A binder for this site on a DUF2325 domain-containing protein has a mixed chemical problem to solve. Greasy side chains lie exposed along a helix, an arginine sits on the neighboring strand, and an aspartate projects from another helix. An antibody has to cover the hydrophobic surface while accommodating charges of both signs. Nothing here has been assayed: the structures and all effects on binding are a model's predictions.

The target sequence: MSVVIIGGNDRMISEYKQICKEYQCKAKVFTQMPGNLKGQIGNPDLLVLFTSTVSHKMINSALKEASKKNLSIARCHSASSTALKSILSDHFIVS

The starting antibody Fv: VH: QVQLQESGPGLVAPSQSLSITCTVSGFSLRKSEINWVRQPPGKGLEWLGMITPAGRTYYNSALKSRLSISKDNSKSQVFLKMNSLHTDDTARYYCARTNVLSPDYWGQGTTVTVSS VL: DIVLTQSPASLSASVGETVTITCRASGNIYYDLAWYQQKQGKSPQLLVYYASILEDGVPSRFSGSGSGTQYSLKINSLQPDDFGSYYCQHDYTFPYTFGGGTKLEIK

In silico complex, binder last:
Amino acid sequence: MSVVIIGGNDRMISEYKQICKEYQCKAKVFTQMPGNLKGQIGNPDLLVLFTSTVSHKMINSALKEASKKNLSIARCHSASSTALKSILSDHFIVS
Amino acid sequence: QVQLQESGPGLVAPSQSLSITCTVSGFSLRKSEINWVRQPPGKGLEWLGMITPAGRTYYNSALKSRLSISKDNSKSQVFLKMNSLHTDDTARYYCARTNVLSPDYWGQGTTVTVSS
Amino acid sequence: DIVLTQSPASLSASVGETVTITCRASGNIYYDLAWYQQKQGKSPQLLVYYASILEDGVPSRFSGSGSGTQYSLKINSLQPDDFGSYYCQHDYTFPYTFGGGTKLEIK
């Protein structure tokens, strides 16, 4: 299972990856919007958008790209560990 | 081609239970969020609840003590159950799939009338 | 629970006119707002999600805007096919809720 996370806190990247690992997911984290959004997003099993840390324009671009690729998407205003765990529990079964 | 179709009892007596099945095709139910929405005659839309890809459920606050949503991924079916029916529960009931962030594919709905 | 207040409840307009429907949320919903069109006897159809992104196949004369607690749907150059009911819905936090609806009628 693969997860791409856009946004969040730079200091939490390792924690985000560890949380995803608990759900059998390998995470790629971009705490700021990547310059090549289409290429960097790829085709993950879930795209997570932490909207409080990126601009509305960048979120719109990510949503449009995810729609073109028919990706599963979750967004949350909060970028906390609790928010990520809740998102992953909605999409994946804990091992 | 994405399709959702609701199937329900039509007429139900007060105090009984309602069961509606949403049968889906053209997409993976396992990966999908499915919402239930109802519309009383001549009135607006009311969100009832939803089931996540992993099977977690969320409900309308006023109705949650009477609602149950479940699914069977192998049958491509989502189930809505509502207990202790009142005449106010008369409505057209819809299931809808979330594509990006919002429900974009809706069934045609099924009318349930709660009457003696 | 977040309450969505739509206005107006009903609106009469002529083909070719531009109309605006508003949706006010009782708390900040951070762009998590969708707009639906429902023609009589039909299922709702998604027009706009995330406040301003048009669903595929929706004509560009529809546009959504807003932020915080105030959101709008604008329809430029009304066509005969645009008459019907319009609903806003938030998907910010559970429970999700709909606005009360706006009926758009031909003048």

Heavy-chain residues carry the prefix H:, light-chain residues L:, and target residues no prefix. Numbering runs sequentially along each chain.

At the start, CDR-H2 gathers around D90, with hydrogen bonds from H:T52, H:A54 and H:Y58 and a salt bridge from H:R56. In CDR-H3, H:V100 rests against S67 and I73, and H:L101 against L63 and R75. CDR-L2 follows the helix from H56 to K64, while L:D32 in CDR-L1 pairs with R75. Each mutant is built on the best design so far and compared with it.

H:V100Y with L:I53Y is a probable impairment to predicted binding. The tyrosine in CDR-H3 reaches A66 and hydrogen-bonds to the S67 backbone, but leaves I73. The one in CDR-L2 keeps N60 and loses L63 and K64. Meanwhile, L:D91 trades its backbone hydrogen bond to R75 for a salt bridge. The rings may be too bulky to settle where the branched side chains fit, and the starting design stays.

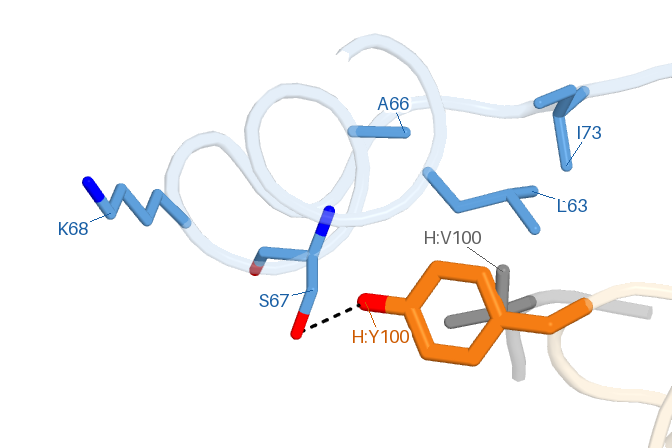
H:V100Y near L63, A66, S67 and I73, with the old side chain in gray, the new one in orange and target residues in blue. Here and below, any dashes link polar atoms that lie close in one sampled model; the text counts only contacts that most of the models share.

Binding-wise, the L:S52D mutant is predicted to be improved. The serine in CDR-L2 only grazes H56 and N60, whereas aspartate hydrogen-bonds to both and lies against the histidine. Its extra reach and carboxylate oxygens plausibly suit this polar end of the helix. L:D91 also gains a salt bridge with R75, so the benefit may not be entirely local. L:S52D is carried forward.

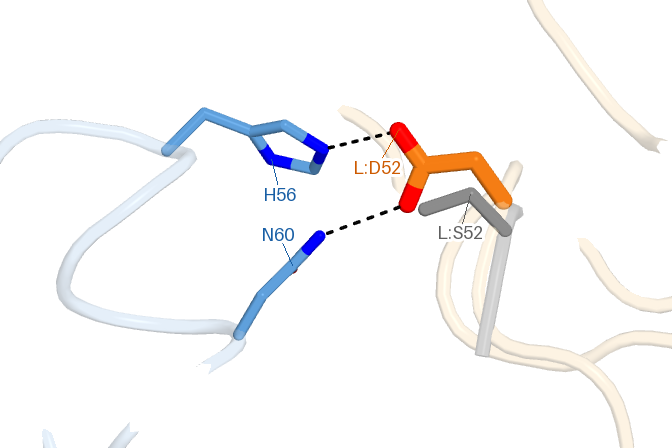
L:S52D beside H56 and N60.

In terms of modelled binding, L:Y31F with L:I53P is a step backward. Phenylalanine preserves the CDR-L1 contact with H56, but proline gives up L63 and holds only N60. Although L:Y50 gains contact with R75, L:D52 no longer rests on H56 and L:D91 loses its backbone bond to R75. Proline may cover too little of the helix or constrain the loop, though the missing tyrosine hydroxyl could also matter.

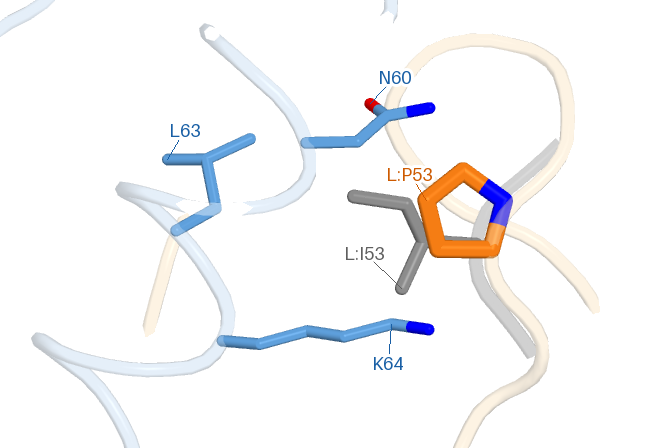
L:I53P with N60, L63 and K64.

For H:T52D with L:Y31H, the computed verdict is a severely impaired binder. The model cannot place this mutant reliably, so its contacts are unknown. Before the edits, L:Y31 touches H56, and H:T52 sits against D90 and bonds to its backbone. Putting another carboxylate beside D90 could cause repulsion, but that is an inference from the earlier structure.

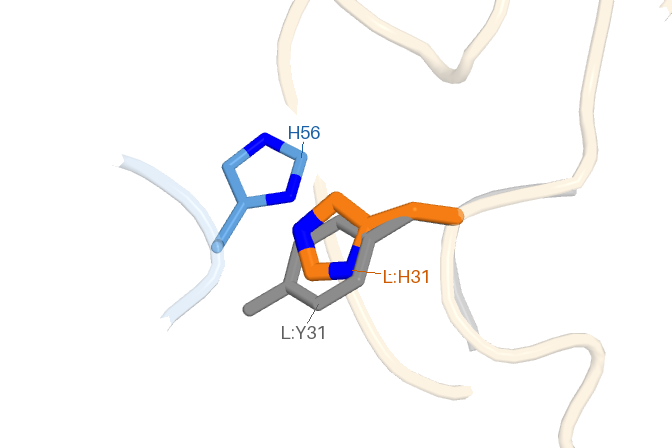
L:Y31H near H56, with the mutant superimposed on the earlier design's pose.

L:I53T with L:F94Y is a predicted impairment on this target. Threonine hydrogen-bonds to N60 and touches K64, but lets go of L63. The new CDR-L3 tyrosine just brushes D90, where phenylalanine has no lasting contact. Elsewhere, H:V100 and L:Y49 pick up L63, and the L:L54 backbone bonds to K64. With these gains, the contacts do not readily explain the decline.

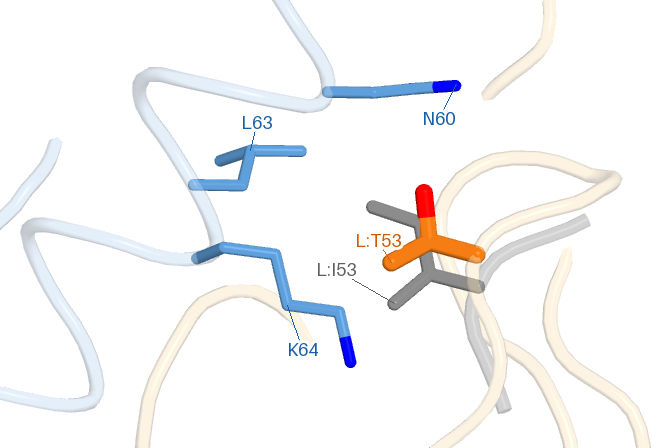
L:I53T alongside N60, L63 and K64.

Predicted binding for the H:L101P and L:D52G mutant is essentially unchanged. Proline in CDR-H3 exchanges L63 and R75 for I73, and glycine drops the hydrogen bonds to H56 and N60. Around R75, L:Y50 gains packing, L:D32 loses it, and the L:D91 backbone bond disappears. Such losses might be expected to hurt, so the edits may offset each other. Neither is kept.

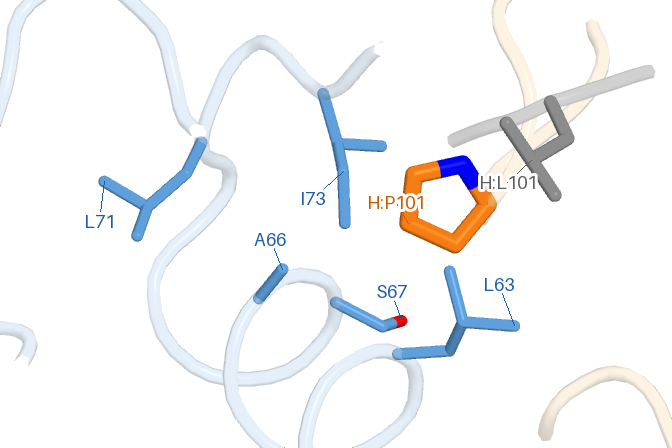
H:L101P among L63, A66, S67, L71 and I73, with the old binder superimposed on the new pose.

H:R56I with L:D32I is a long step backward in computed binding. The arginine's salt bridge to D90 and hydrogen bond to the S86 backbone give way to glancing contacts with S89 and D90. On the light chain, isoleucine touches T51 but cannot replace the aspartate's salt bridge to R75. Taking partners away from both target charges is the likely cost, although each edit's share is unknown.

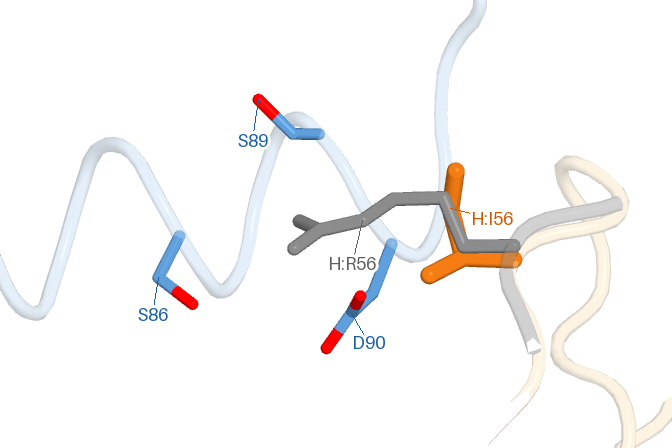
H:R56I with S86, S89 and D90.

For L:I53V alone, the predicted verdict is an equivalent binder. Valine keeps N60 but falls short of L63. That contact is evidently not essential in itself, so the earlier substitutions here may have suffered from their shape, their polarity or their companion edits. Isoleucine stays.

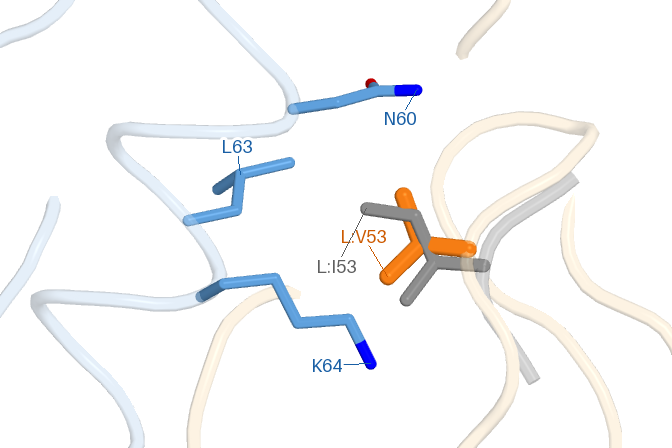
L:I53V next to N60, L63 and K64.

L:Y50L with L:I53H comes out as a large predicted impairment. The tyrosine in CDR-L2 spans H56, I59 and L63, while leucine scarcely reaches I59. Histidine hydrogen-bonds to N60 but leaves L63, and L:D52 loses its own bond to N60. The L:D91 backbone bond to R75 also goes, though L:Y92 gains H77. Losing the broad aromatic cover over the helix is a plausible cause, with the histidine possibly adding to it.

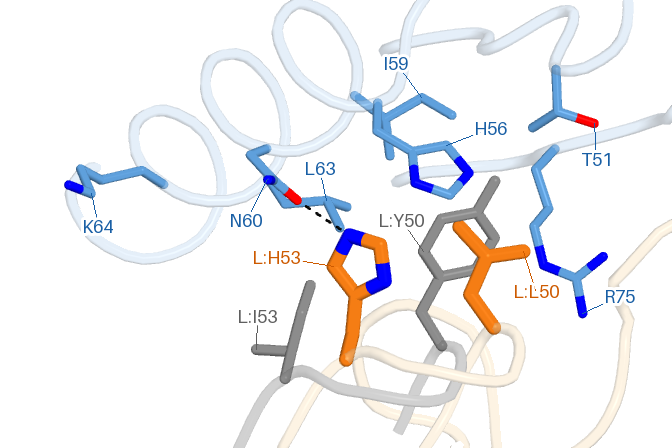
L:Y50L and L:I53H with target residues including H56, I59, N60, L63 and R75.

Binding-wise, the H:T52I and L:Y30R mutant is expected to be badly impaired. No dependable bound structure emerges. Isoleucine lacks the hydroxyl that threonine offers the D90 backbone, and arginine replaces a CDR-L1 ring resting on H77 with a flexible, charged chain. Either could be responsible, although this failure and the earlier one with aspartate both involve removing H:T52.

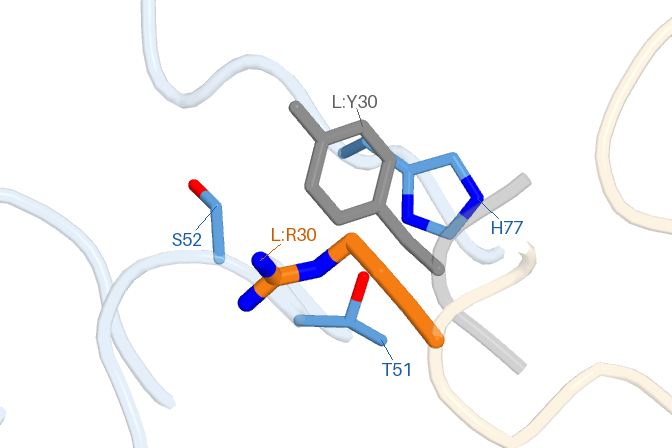
L:Y30R near T51, S52 and H77.

In terms of predicted binding, H:N99H with H:D104A is an improvement over the best design so far. Both edits lie in CDR-H3, at or beyond the edge of the interface. The asparagine skims N70 and its replacement skims S67, while neither H:D104 nor the alanine makes sustained contact. Nearby, H:V100 gains packing against L63. The edits may reposition the loop or usefully remove a charge, but their direct contacts explain little. Both are carried forward.

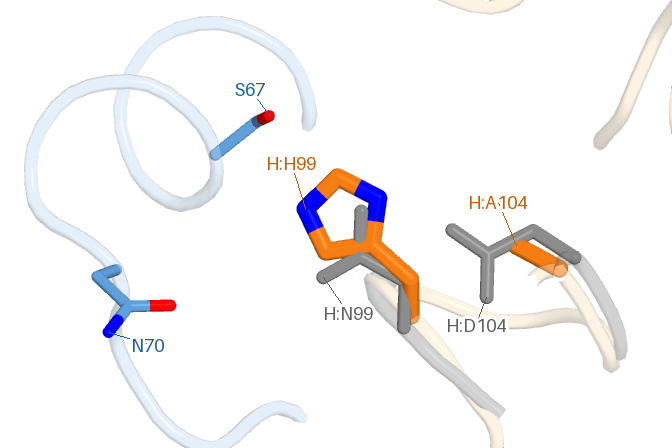
H:N99H and H:D104A with S67 and N70.

For L:Y31H with L:D91I, the model's verdict is a roughly equivalent binder. Histidine lies against H56 as tyrosine does, which casts more suspicion on H:T52D in their earlier pairing. In CDR-L3, isoleucine forfeits the salt bridge to R75 but retains the backbone hydrogen bond, suggesting that this carboxylate is dispensable. L:D52 also loses its packing on H56. The edits are not adopted.

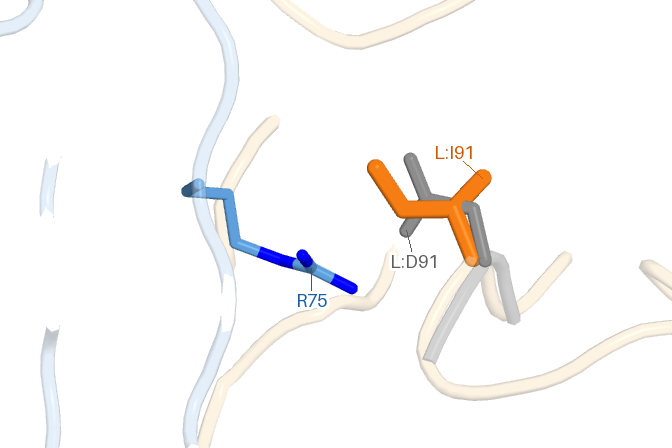
L:D91I beside R75.

H:V100K with L:D56T is a major impairment by the model's estimate. Lysine keeps S67 but loses valine's contact with L63, and threonine gives up a faint touch between CDR-L2 and S67. Farther away, H:R56 loses its bond to the S86 backbone. A long, charged side chain probably suits the surface around L63 poorly, though the lysine is not tested alone.

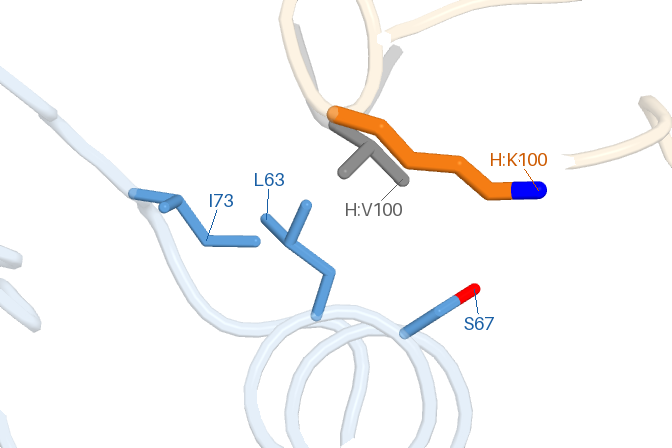
H:V100K with L63, S67 and I73.

Computed binding for the H:R30T mutant is about the same. Neither arginine nor threonine at this CDR-H1 position engages the target consistently, which fits the lack of an effect. The arginine remains.

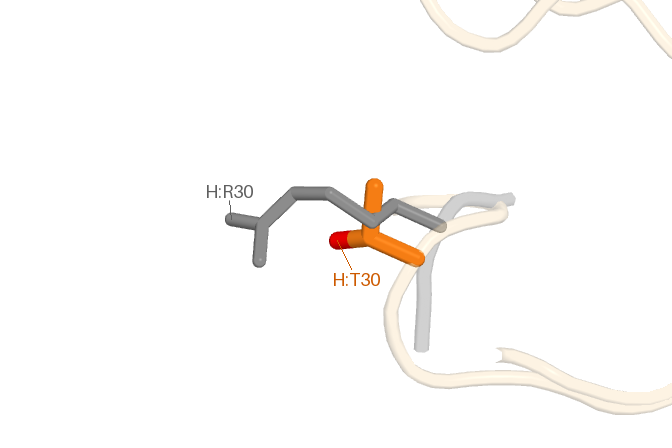
H:R30T, with no target residue close enough to be drawn.

H:L101I with L:I53V is neither a gain nor a loss in predicted binding. Isoleucine preserves leucine's contacts with L63 and R75. Valine holds N60 and K64 and again misses L63, which L:Y49 now touches. Both positions appear to tolerate a conservative aliphatic swap, and the best design so far stands.

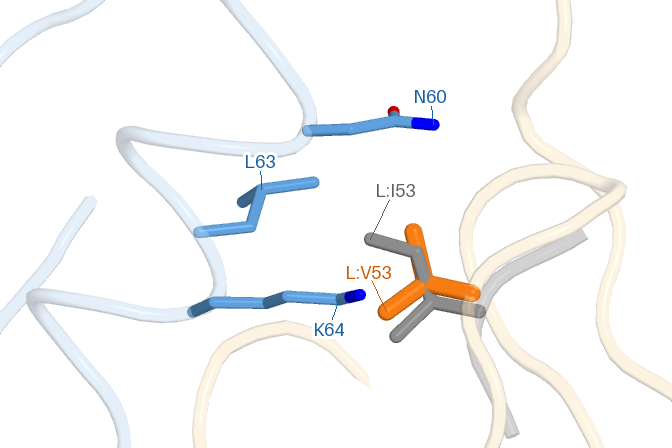
L:I53V against N60, L63 and K64.

For H:R56Y with L:Y31Q, the predicted verdict is a greatly impaired binder, whose placement is too uncertain to read contacts from. Tyrosine cannot reproduce the arginine's salt bridge with D90, and glutamine removes the ring that lies on H56. The result echoes the earlier loss of H:R56, but once more a second edit could share the blame.

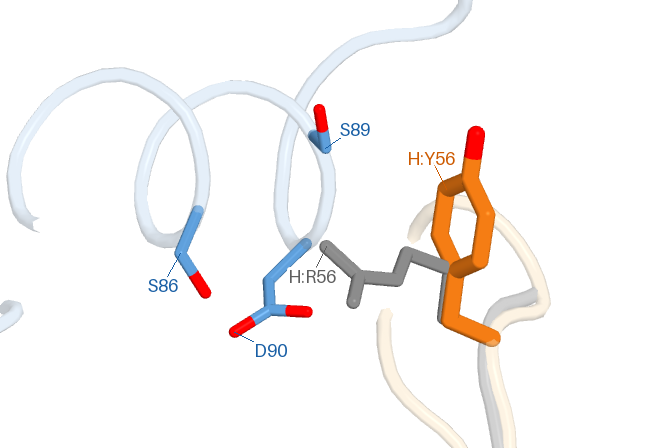
H:R56Y near S86, S89 and D90, with the mutant superimposed on the earlier design's pose.

H:E33I with L:D91G is a probable improvement in modelled binding. The CDR-H1 glutamate has no regular partner on the target, and isoleucine lightly touches H91. Glycine surrenders the salt bridge to R75 while keeping the backbone hydrogen bond, and H:L101 gains a backbone bond to the same arginine. L:D52 stops packing against H56. Shedding these acids may make the surface cheaper to bury or let the loops settle around R75, but neither edit can be credited alone. Both are kept.

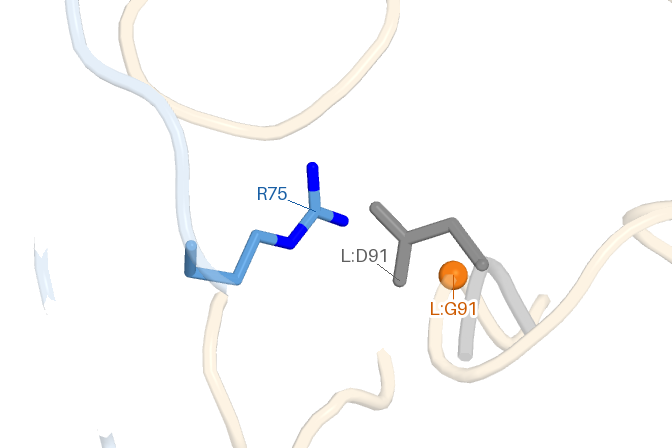
L:D91G beside R75.

That mutant is the best design overall. It combines H:E33I, H:N99H, H:D104A, L:S52D and L:D91G, has a confidently modelled interface, and is predicted to bind far better than the start.

Its sequence: VH: QVQLQESGPGLVAPSQSLSITCTVSGFSLRKSIINWVRQPPGKGLEWLGMITPAGRTYYNSALKSRLSISKDNSKSQVFLKMNSLHTDDTARYYCARTHVLSPAYWGQGTTVTVSS VL: DIVLTQSPASLSASVGETVTITCRASGNIYYDLAWYQQKQGKSPQLLVYYADILEDGVPSRFSGSGSGTQYSLKINSLQPDDFGSYYCQHGYTFPYTFGGGTKLEIK

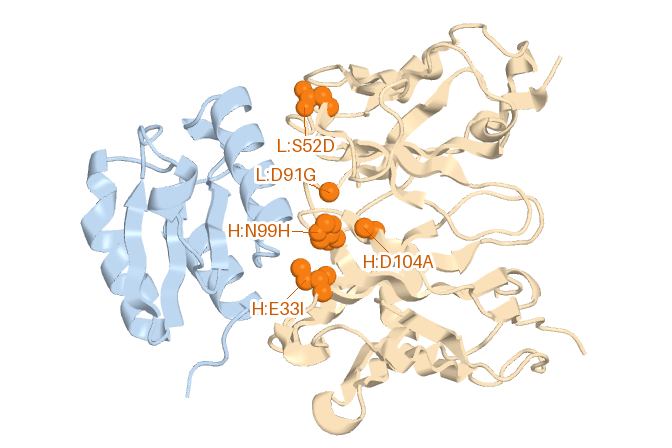
The final complex, with the target in pale blue, the binder in pale orange and the side chains that differ from the start as orange spheres.

The predictions favor a binder that gives D90 and R75 well-placed partners. For D90, that means the positive charge of H:R56 and the hydroxyls of H:T52 and H:Y58. For R75, it means the acid at L:D32, supported by backbone bonds from H:L101 and L:G91. Every mutant that replaces H:T52, H:R56 or L:D32 fares far worse, though always in the company of another edit.

Along the helix, they favor a broad aromatic at L:Y50, a ring at L:Y31 facing H56, and branched aliphatic side chains at H:V100, H:L101 and L:I53 around L63, with some latitude at H:L101. Beside N60, L:D52 does better than serine. Acids are not welcome everywhere, however: the paired edits that remove H:E33, H:D104 and L:D91 improve predicted binding. What the predictions suggest avoiding is stripping D90 or R75 of its main charged partner, shrinking L:Y50, or putting bulky, polar or charged side chains in place of H:V100 and L:I53.